Engineer: The target is a methylated-DNA-[protein]-cysteine S-methyltransferase DNA binding domain-containing protein from Gammaproteobacteria: MSDTSPNHLQTDARQRLYTALAGIPAGYVISYGQLAALAGFTRRARWAGQVLKHLPADTRLPWHRVVNAQGKISLPPGPAAERQKALLEAEGVMVSDSLRINLRQYAWIPPLSDG

The starting binder is a nanobody: QVQLVESGGGLVQPGGSLRLSCVASGFTFSSFDDYIMGWFRQAPGKEREGLSRIITGRGGWTSYSDSVKGRFTISRDNAKNTVYLQMNSLKPEDTAVYYCARFEFDSDGILEVKYWGQGTQVTVSS

Backbone model:
């Protein structure tokens, strides 16, 4: 019965992801999986990536601070990946020529929570 | 192999203070690699709860649970390979076994505890 229940929970889920993303400070990175988990959605790294992929080009959300679980910029080689690298470097995050970031050094530590 | 050994627990009166130590072995706190360390506690009949975390390098970035913020302070001494928890204004509710932990990122990039210490008992009682 697809027409009987509006899917506002997906809208609320995206808003939670945006809220978590807005809290990531300059000079740090977070993985897609950890970002989703902060928003309340474990094992949803792919979903988080899809949401971020569709952000407007003029967004003020710090999407450039999100990397994959290995600490790598996951965009294909090209201008978009180089833009993400440049934004991170401007914030003092070291990005290797292979587009990798040392997560031990640059991962933002989430606040302690009950769950 | 990684080992975390806690010490400094004991019996203390309400309002008192204790300083816990966690000596790490099997890895070295260094200026080239940051480690994410923390303190947890478990009171009888309760689940283990996270209290504080620290990055051992880069300025010693710290965070605290609301239950201990303002009363407990995490710190480290990289030369001694040691993390500390200064506990002030202790209350009977702070009675628990206190554990040192080292976090790692799992295969999904989520930060979780990979290594636990054996624990040290803290008892706050008149």
């Amino acid at each position: 019965m697809s027409d009987t229940s509006p899917n506002h929970l997906q809208t609320d889920a995206r808003q939670r992801l945006y809220t978590a993303l807005a809290g990531i400070p300059a000079g740090y990175v977070i993985s897609y999986g950890q970002l989703a988990a902060l928003a309340g959605f474990t094992r949803r790294a792919r979903w988080a990536g899809q949401v971020l992929k569709h952000l407007p080009a003029d967004t003020r959300l710090p999407w450039h601070r999100v990397v994959n679980a290995q600490g790598k910029i996951s965009l294909p080689p090209g201008p978009a990946a180089e833009r993400q690298k440049a934004l991170l470097e401007a914030e003092g995050v070291m990005v290797s020529d292979s587009l990798r970031i040392n997560l031990r050094q640059y991962a933002w530590i989430p606040p302690l929570s009950d769950g | 192999q990684v080992q975390l050994v806690e010490s400094g627990g004991g019996l203390v009166q309400p309002g008192g203070s204790l300083r816990l130590s966690c000596v790490a072995s099997g890895f070295t706190f260094s200026s080239f690699d940051d480690y994410i360390m923390g303190w947890f506690r478990q009171a009888p009949g309760k689940e283990r709860e996270g209290l504080s975390r620290i990055i051992t390098g880069r300025g010693g970035w710290t965070s605290y649970s609301d239950s201990v913020k303002g009363r407990f302070t995490i710190s480290r001494d990289n030369a001694k390979n040691t993390v500390y928890l200064q506990m002030n204004s202790l209350k009977p509710e702070d009675t628990a076994v206190y554990y040192c932990a080292r976090f790692e990122f799992d295969s999904d990039g989520i930060l979780e505890v990979k290594y636990w210490g054996q624990g040290t008992q803290v008892t706050v009682s008149s």

Where do they meet, numbering each chain sequentially rather than by an antibody scheme?

Analyst: The binder's CDR1 and CDR2 loops lie along a target loop running from R104 to L112. CDR3 touches that loop too, and reaches target S31, R43 and the helix carrying G33 and Q34. The structures and all effects on binding come from computation, not experiment.

Engineer: What does Y35V/I110L, in CDR1 and CDR3, do?

Analyst: It ranks about level, so the start remains the running best. V35 largely loses the tyrosine's contact with target R104, and position 110 shifts from target G33 to Q34. Binder D33 and D34 engage R104 while binder E104 loses its salt bridge there, so gains and losses may cancel.

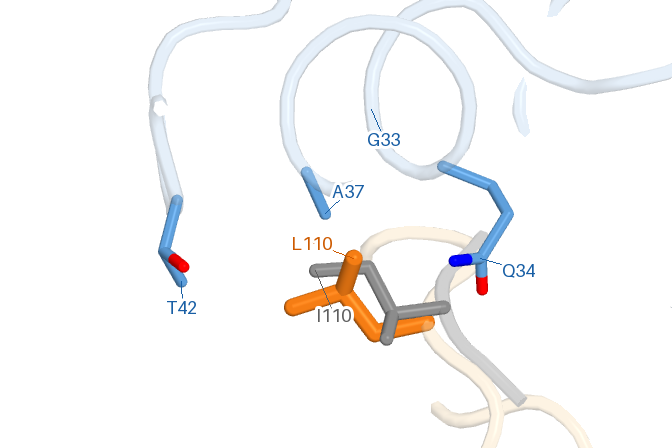
I110L beside target G33, Q34 and A37, with the old side chain gray, the new one orange and target residues blue. Each close-up shows one of several predicted models, with close polar atoms joined by dashes; only those that persist from model to model count as bonds in the text.

Engineer: And L111Q, in CDR3?

Analyst: Predicted affinity decreases sharply. The leucine rests against target I109 and hydrogen-bonds through its backbone to target Q34. The variant cannot be placed reliably, but a polar amide plausibly suits that hydrophobic contact poorly.

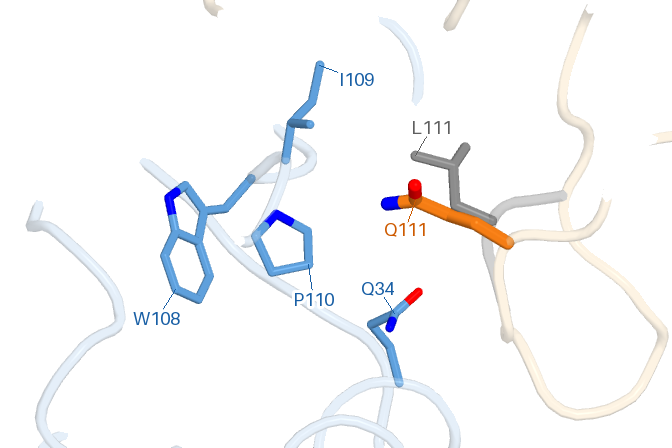
L111Q with target Q34, W108, I109 and P110.

Engineer: What about D33L/R58Y, in CDR1 and CDR2?

Analyst: It ranks lower. Binder D33 has no stable contact, whereas R58 lies against target Q105 and Y106 and hydrogen-bonds to the Q105 backbone. Losing that bond could matter, but the new pose is uncertain and neither change is isolated.

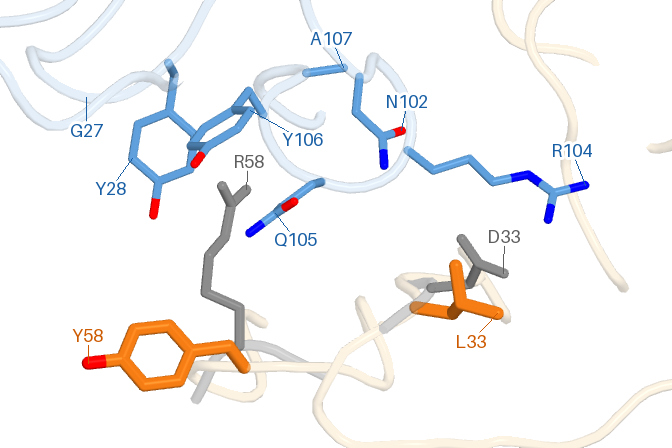
D33L/R58Y laid onto the earlier pose, near target R104, Q105 and Y106.

Engineer: How does I110T fare?

Analyst: It is expected to be a much weaker binder. The isoleucine covers target G33, where the lack of a side chain exposes the helix surface. Threonine may be too small and polar for that, though no dependable pose confirms it.

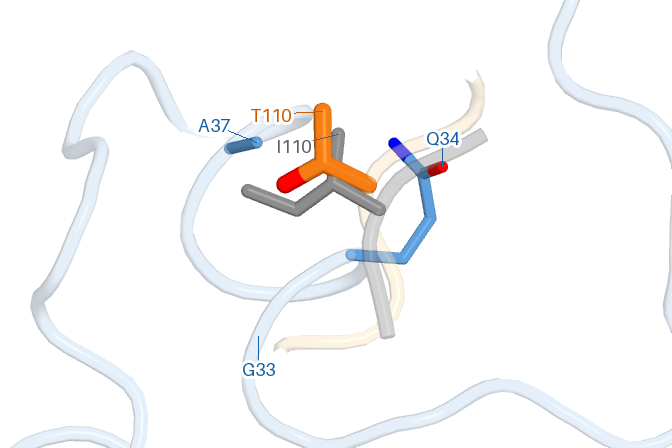
I110T overlaid on the earlier pose, with target G33, Q34 and A37.

Engineer: And G59R, in CDR2?

Analyst: Predicted affinity increases, making this the running best. Glycine has no lasting contact, while arginine leans on target Y28 and hydrogen-bonds to the target A107 backbone, which probably explains the gain. Elsewhere, binder S63 bonds to the target L112 backbone, binder F105 takes over from W61 and L111 against target I109, and binder E104 loses its salt bridge.

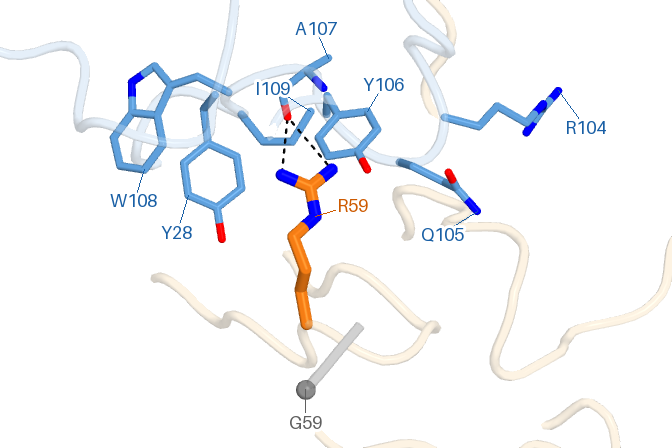
G59R with target Y28 and the loop around A107.

Engineer: With R59 carried forward, what does F32Y in CDR1 do?

Analyst: The ranking is essentially unchanged, and F32 stays. Either ring only grazes target Q105, so the added hydroxyl seems to have little to engage.

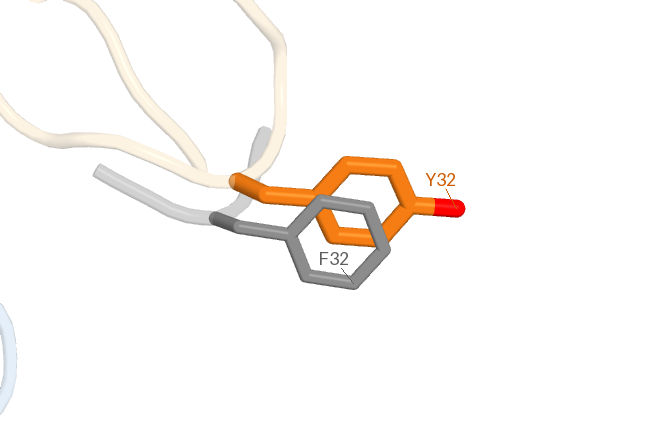
F32Y, with no target residue close enough to draw.

Engineer: What about F105K, in CDR3?

Analyst: The modelled interaction gets far weaker. Phenylalanine sits against target A107 and I109, a nonpolar patch that would probably compensate poorly for burying a charge. The variant's own placement is unresolved.

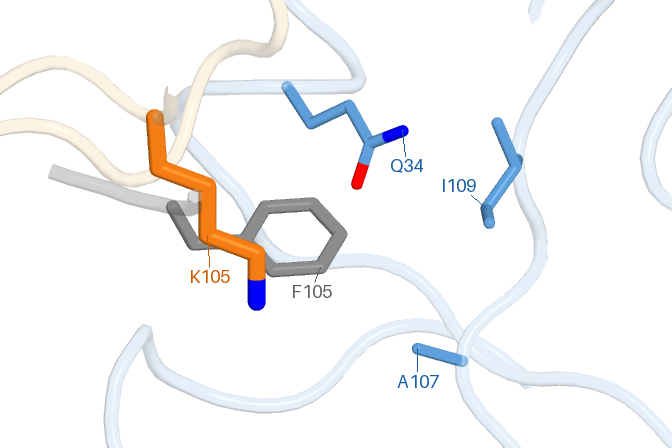
F105K with target Q34, A107 and I109.

Engineer: And R59H?

Analyst: It ranks lower. Histidine merely brushes target Q105, giving up the arginine's contacts with target Y28 and A107. It is probably too short to reach them.

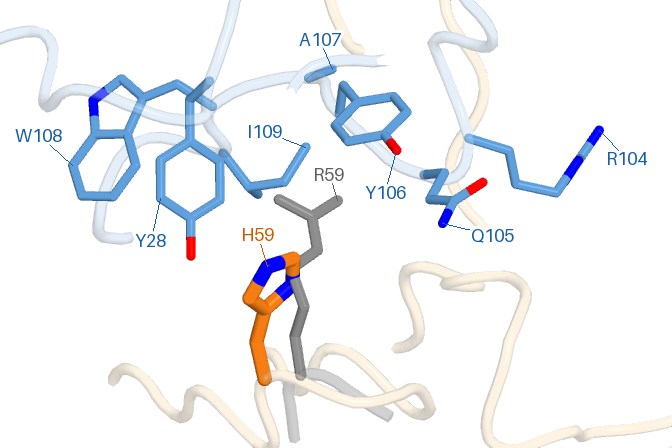
R59H with target Y28, Q105 and A107.

Engineer: How does D34G/L111W, in CDR1 and CDR3, compare?

Analyst: Predicted affinity decreases greatly, with no trustworthy pose. Binder D34 and L111 hydrogen-bond through their backbones to target R104 and Q34, respectively. Glycine might loosen one loop and tryptophan crowd the other, but their effects cannot be separated.

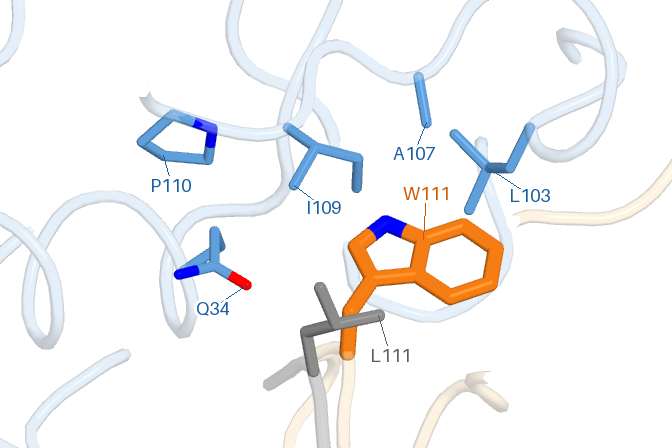
L111W with target Q34, A107 and I109.

Engineer: What happens with D108L, in CDR3?

Analyst: It ranks far lower. The aspartate forms a salt bridge with target R43. The variant's geometry is uncertain, but leucine cannot pair with that charge, a likely cause.

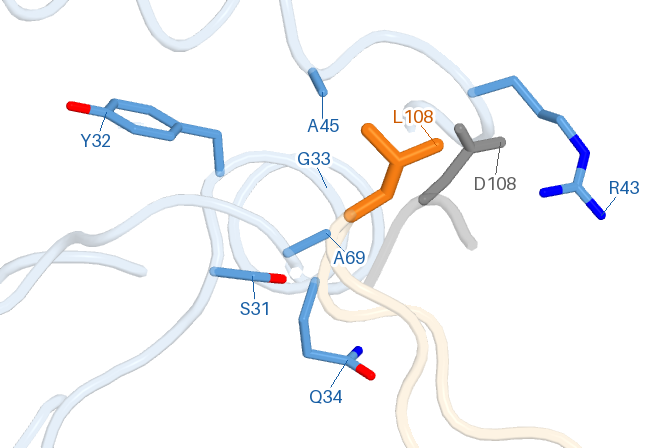
D108L laid onto the earlier pose, near target S31 and R43.

Engineer: And I110Y?

Analyst: A much weaker binder is expected, and its pose is unclear. The spot against target G33 may be too tight for tyrosine. With leucine tolerated in a paired change and threonine disfavored, it seems to prefer a medium-sized aliphatic side chain.

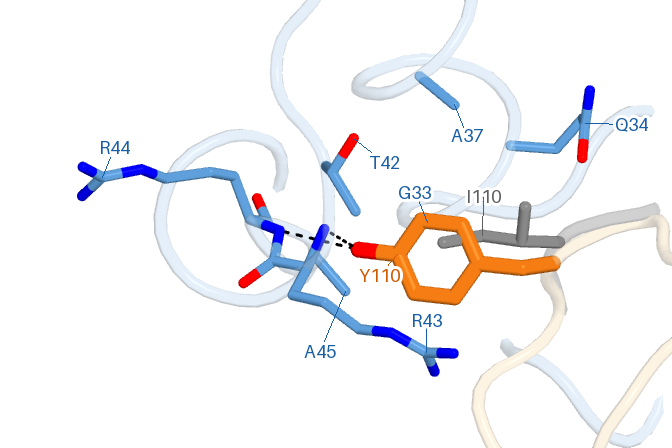
I110Y with target G33, A37 and R43.

Engineer: What about D34Y/F105Y?

Analyst: The modelled interaction gets much weaker, without a reliable structure. A ring at 34 might disturb the backbone bond to target R104, or the hydroxyl at 105 might sit badly against target A107 and I109. Either or both could be responsible.

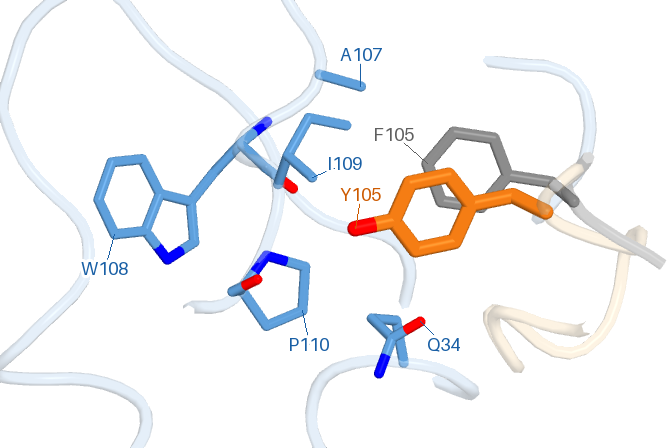
F105Y overlaid on the earlier pose, with target A107 and I109.

Engineer: And D108H?

Analyst: Predicted affinity decreases steeply, and the placement is again doubtful. Histidine is polar but, like leucine, offers target R43 no negative charge, suggesting that the salt bridge is what counts.

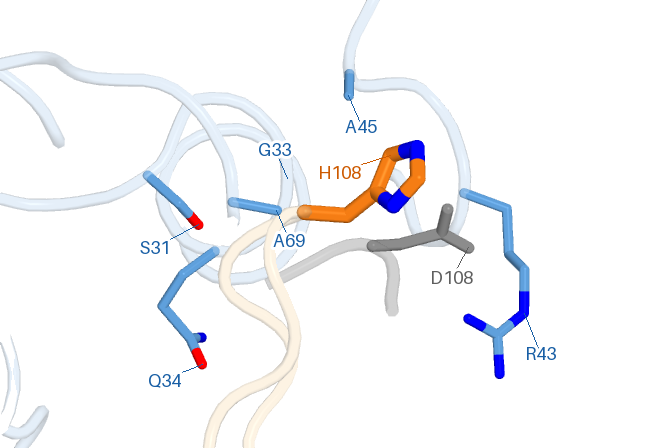
D108H laid onto the earlier pose, near target S31 and R43.

Engineer: What does Y35E do?

Analyst: It ranks higher and becomes the running best. Tyrosine lies against target R104, whereas glutamate forms a salt bridge with it. Binder D33 and D34 also engage that arginine, by packing and a backbone-to-backbone hydrogen bond, so this acidic stretch appears to complement it well.

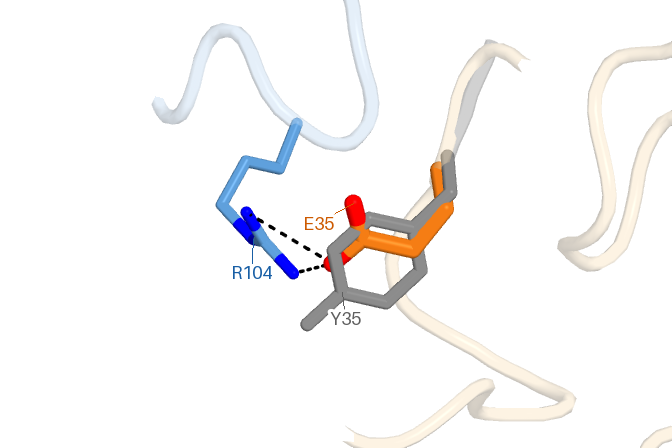
Y35E with target R104.

Engineer: Keeping E35, what about S107E in CDR3?

Analyst: Predicted affinity holds about steady, and serine stays. Both residues only skim target A69 and Q70, and the added charge gains no salt bridge.

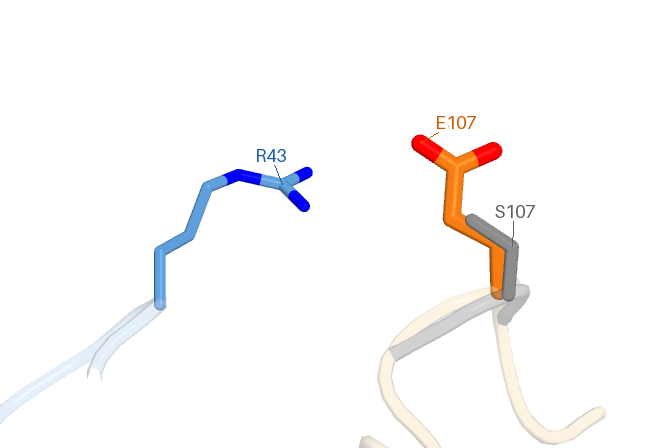
S107E with target R43.

Engineer: And D33P/R59G?

Analyst: It ranks far lower. Binder D33 now lies against target R104 and hydrogen-bonds to Q105, but proline keeps only a faint contact with R104. Glycine gives up target Y28 and A107, and binder W61 shifts from target Y28 and W108 to I109. New bonds from binder R58 to the target backbone apparently fail to compensate. Both changes may contribute.

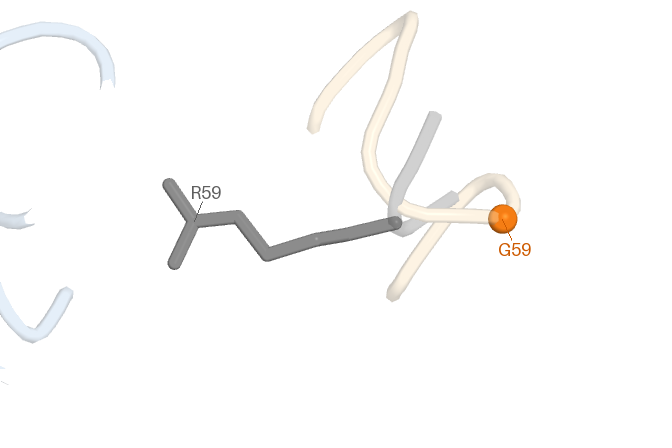
R59G with the old binder laid onto the new pose and no target residue close enough to draw.

Engineer: How does F32Y/I55T, in CDR1 and CDR2, fare?

Analyst: It is expected to be a stronger binder, and both changes are kept. Y32 only grazes target R104 and Q105, while T55 meets target I109 as isoleucine does, now joined by binder W61. F32Y alone is neutral on an earlier background, which points toward I55T or the combination, but the contacts give no clear explanation.

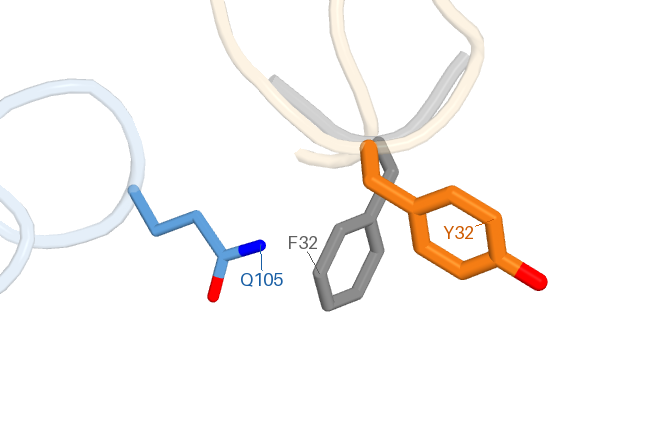
F32Y with target Q105.

Engineer: And S107Y?

Analyst: The modelled interaction is about as strong, so serine stays. Like serine, tyrosine scarcely reaches target A69 and Q70, and it adds only a glancing contact with target R43. The position appears peripheral.

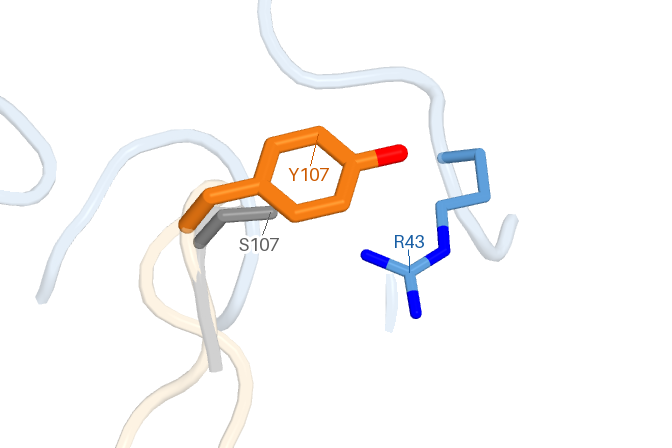
S107Y with target R43.

Engineer: Which design ranks highest overall?

Analyst: F32Y/Y35E/I55T/G59R, which ranks far above the start and has a confidently predicted interface: QVQLVESGGGLVQPGGSLRLSCVASGFTFSSYDDEIMGWFRQAPGKEREGLSRITTGRRGWTSYSDSVKGRFTISRDNAKNTVYLQMNSLKPEDTAVYYCARFEFDSDGILEVKYWGQGTQVTVSS

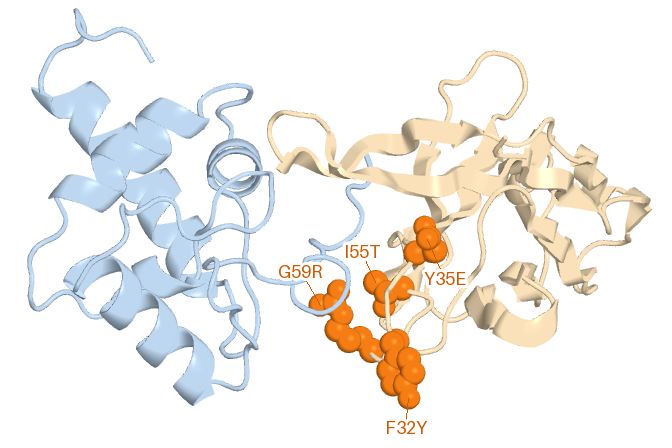
The final complex, with the target pale blue, the binder pale orange and side chains that differ from the start as orange spheres.

Engineer: What does this target want from a binder?

Analyst: The predictions favor acidic partners for two target arginines: binder E35 for R104, supported by D33 and D34, and binder D108 for R43. They also favor a long hydrogen-bond donor at binder 59, where arginine reaches target Y28 and the backbone of Q105 and A107. Binder R53 and R58 bond to the backbone of that same loop.

Nonpolar contacts appear to need a close fit: binder F105 on target A107 and I109, a medium aliphatic residue at binder 110 against target G33 and A37, and leucine at binder 111. Binder 32 and 107 tolerate the substitutions tried, and 55 accepts threonine. The predictions argue against removing the charge at 108, shortening 59, putting a charge at 105, adding polarity at 110 or 111, or placing a bulky ring at 110.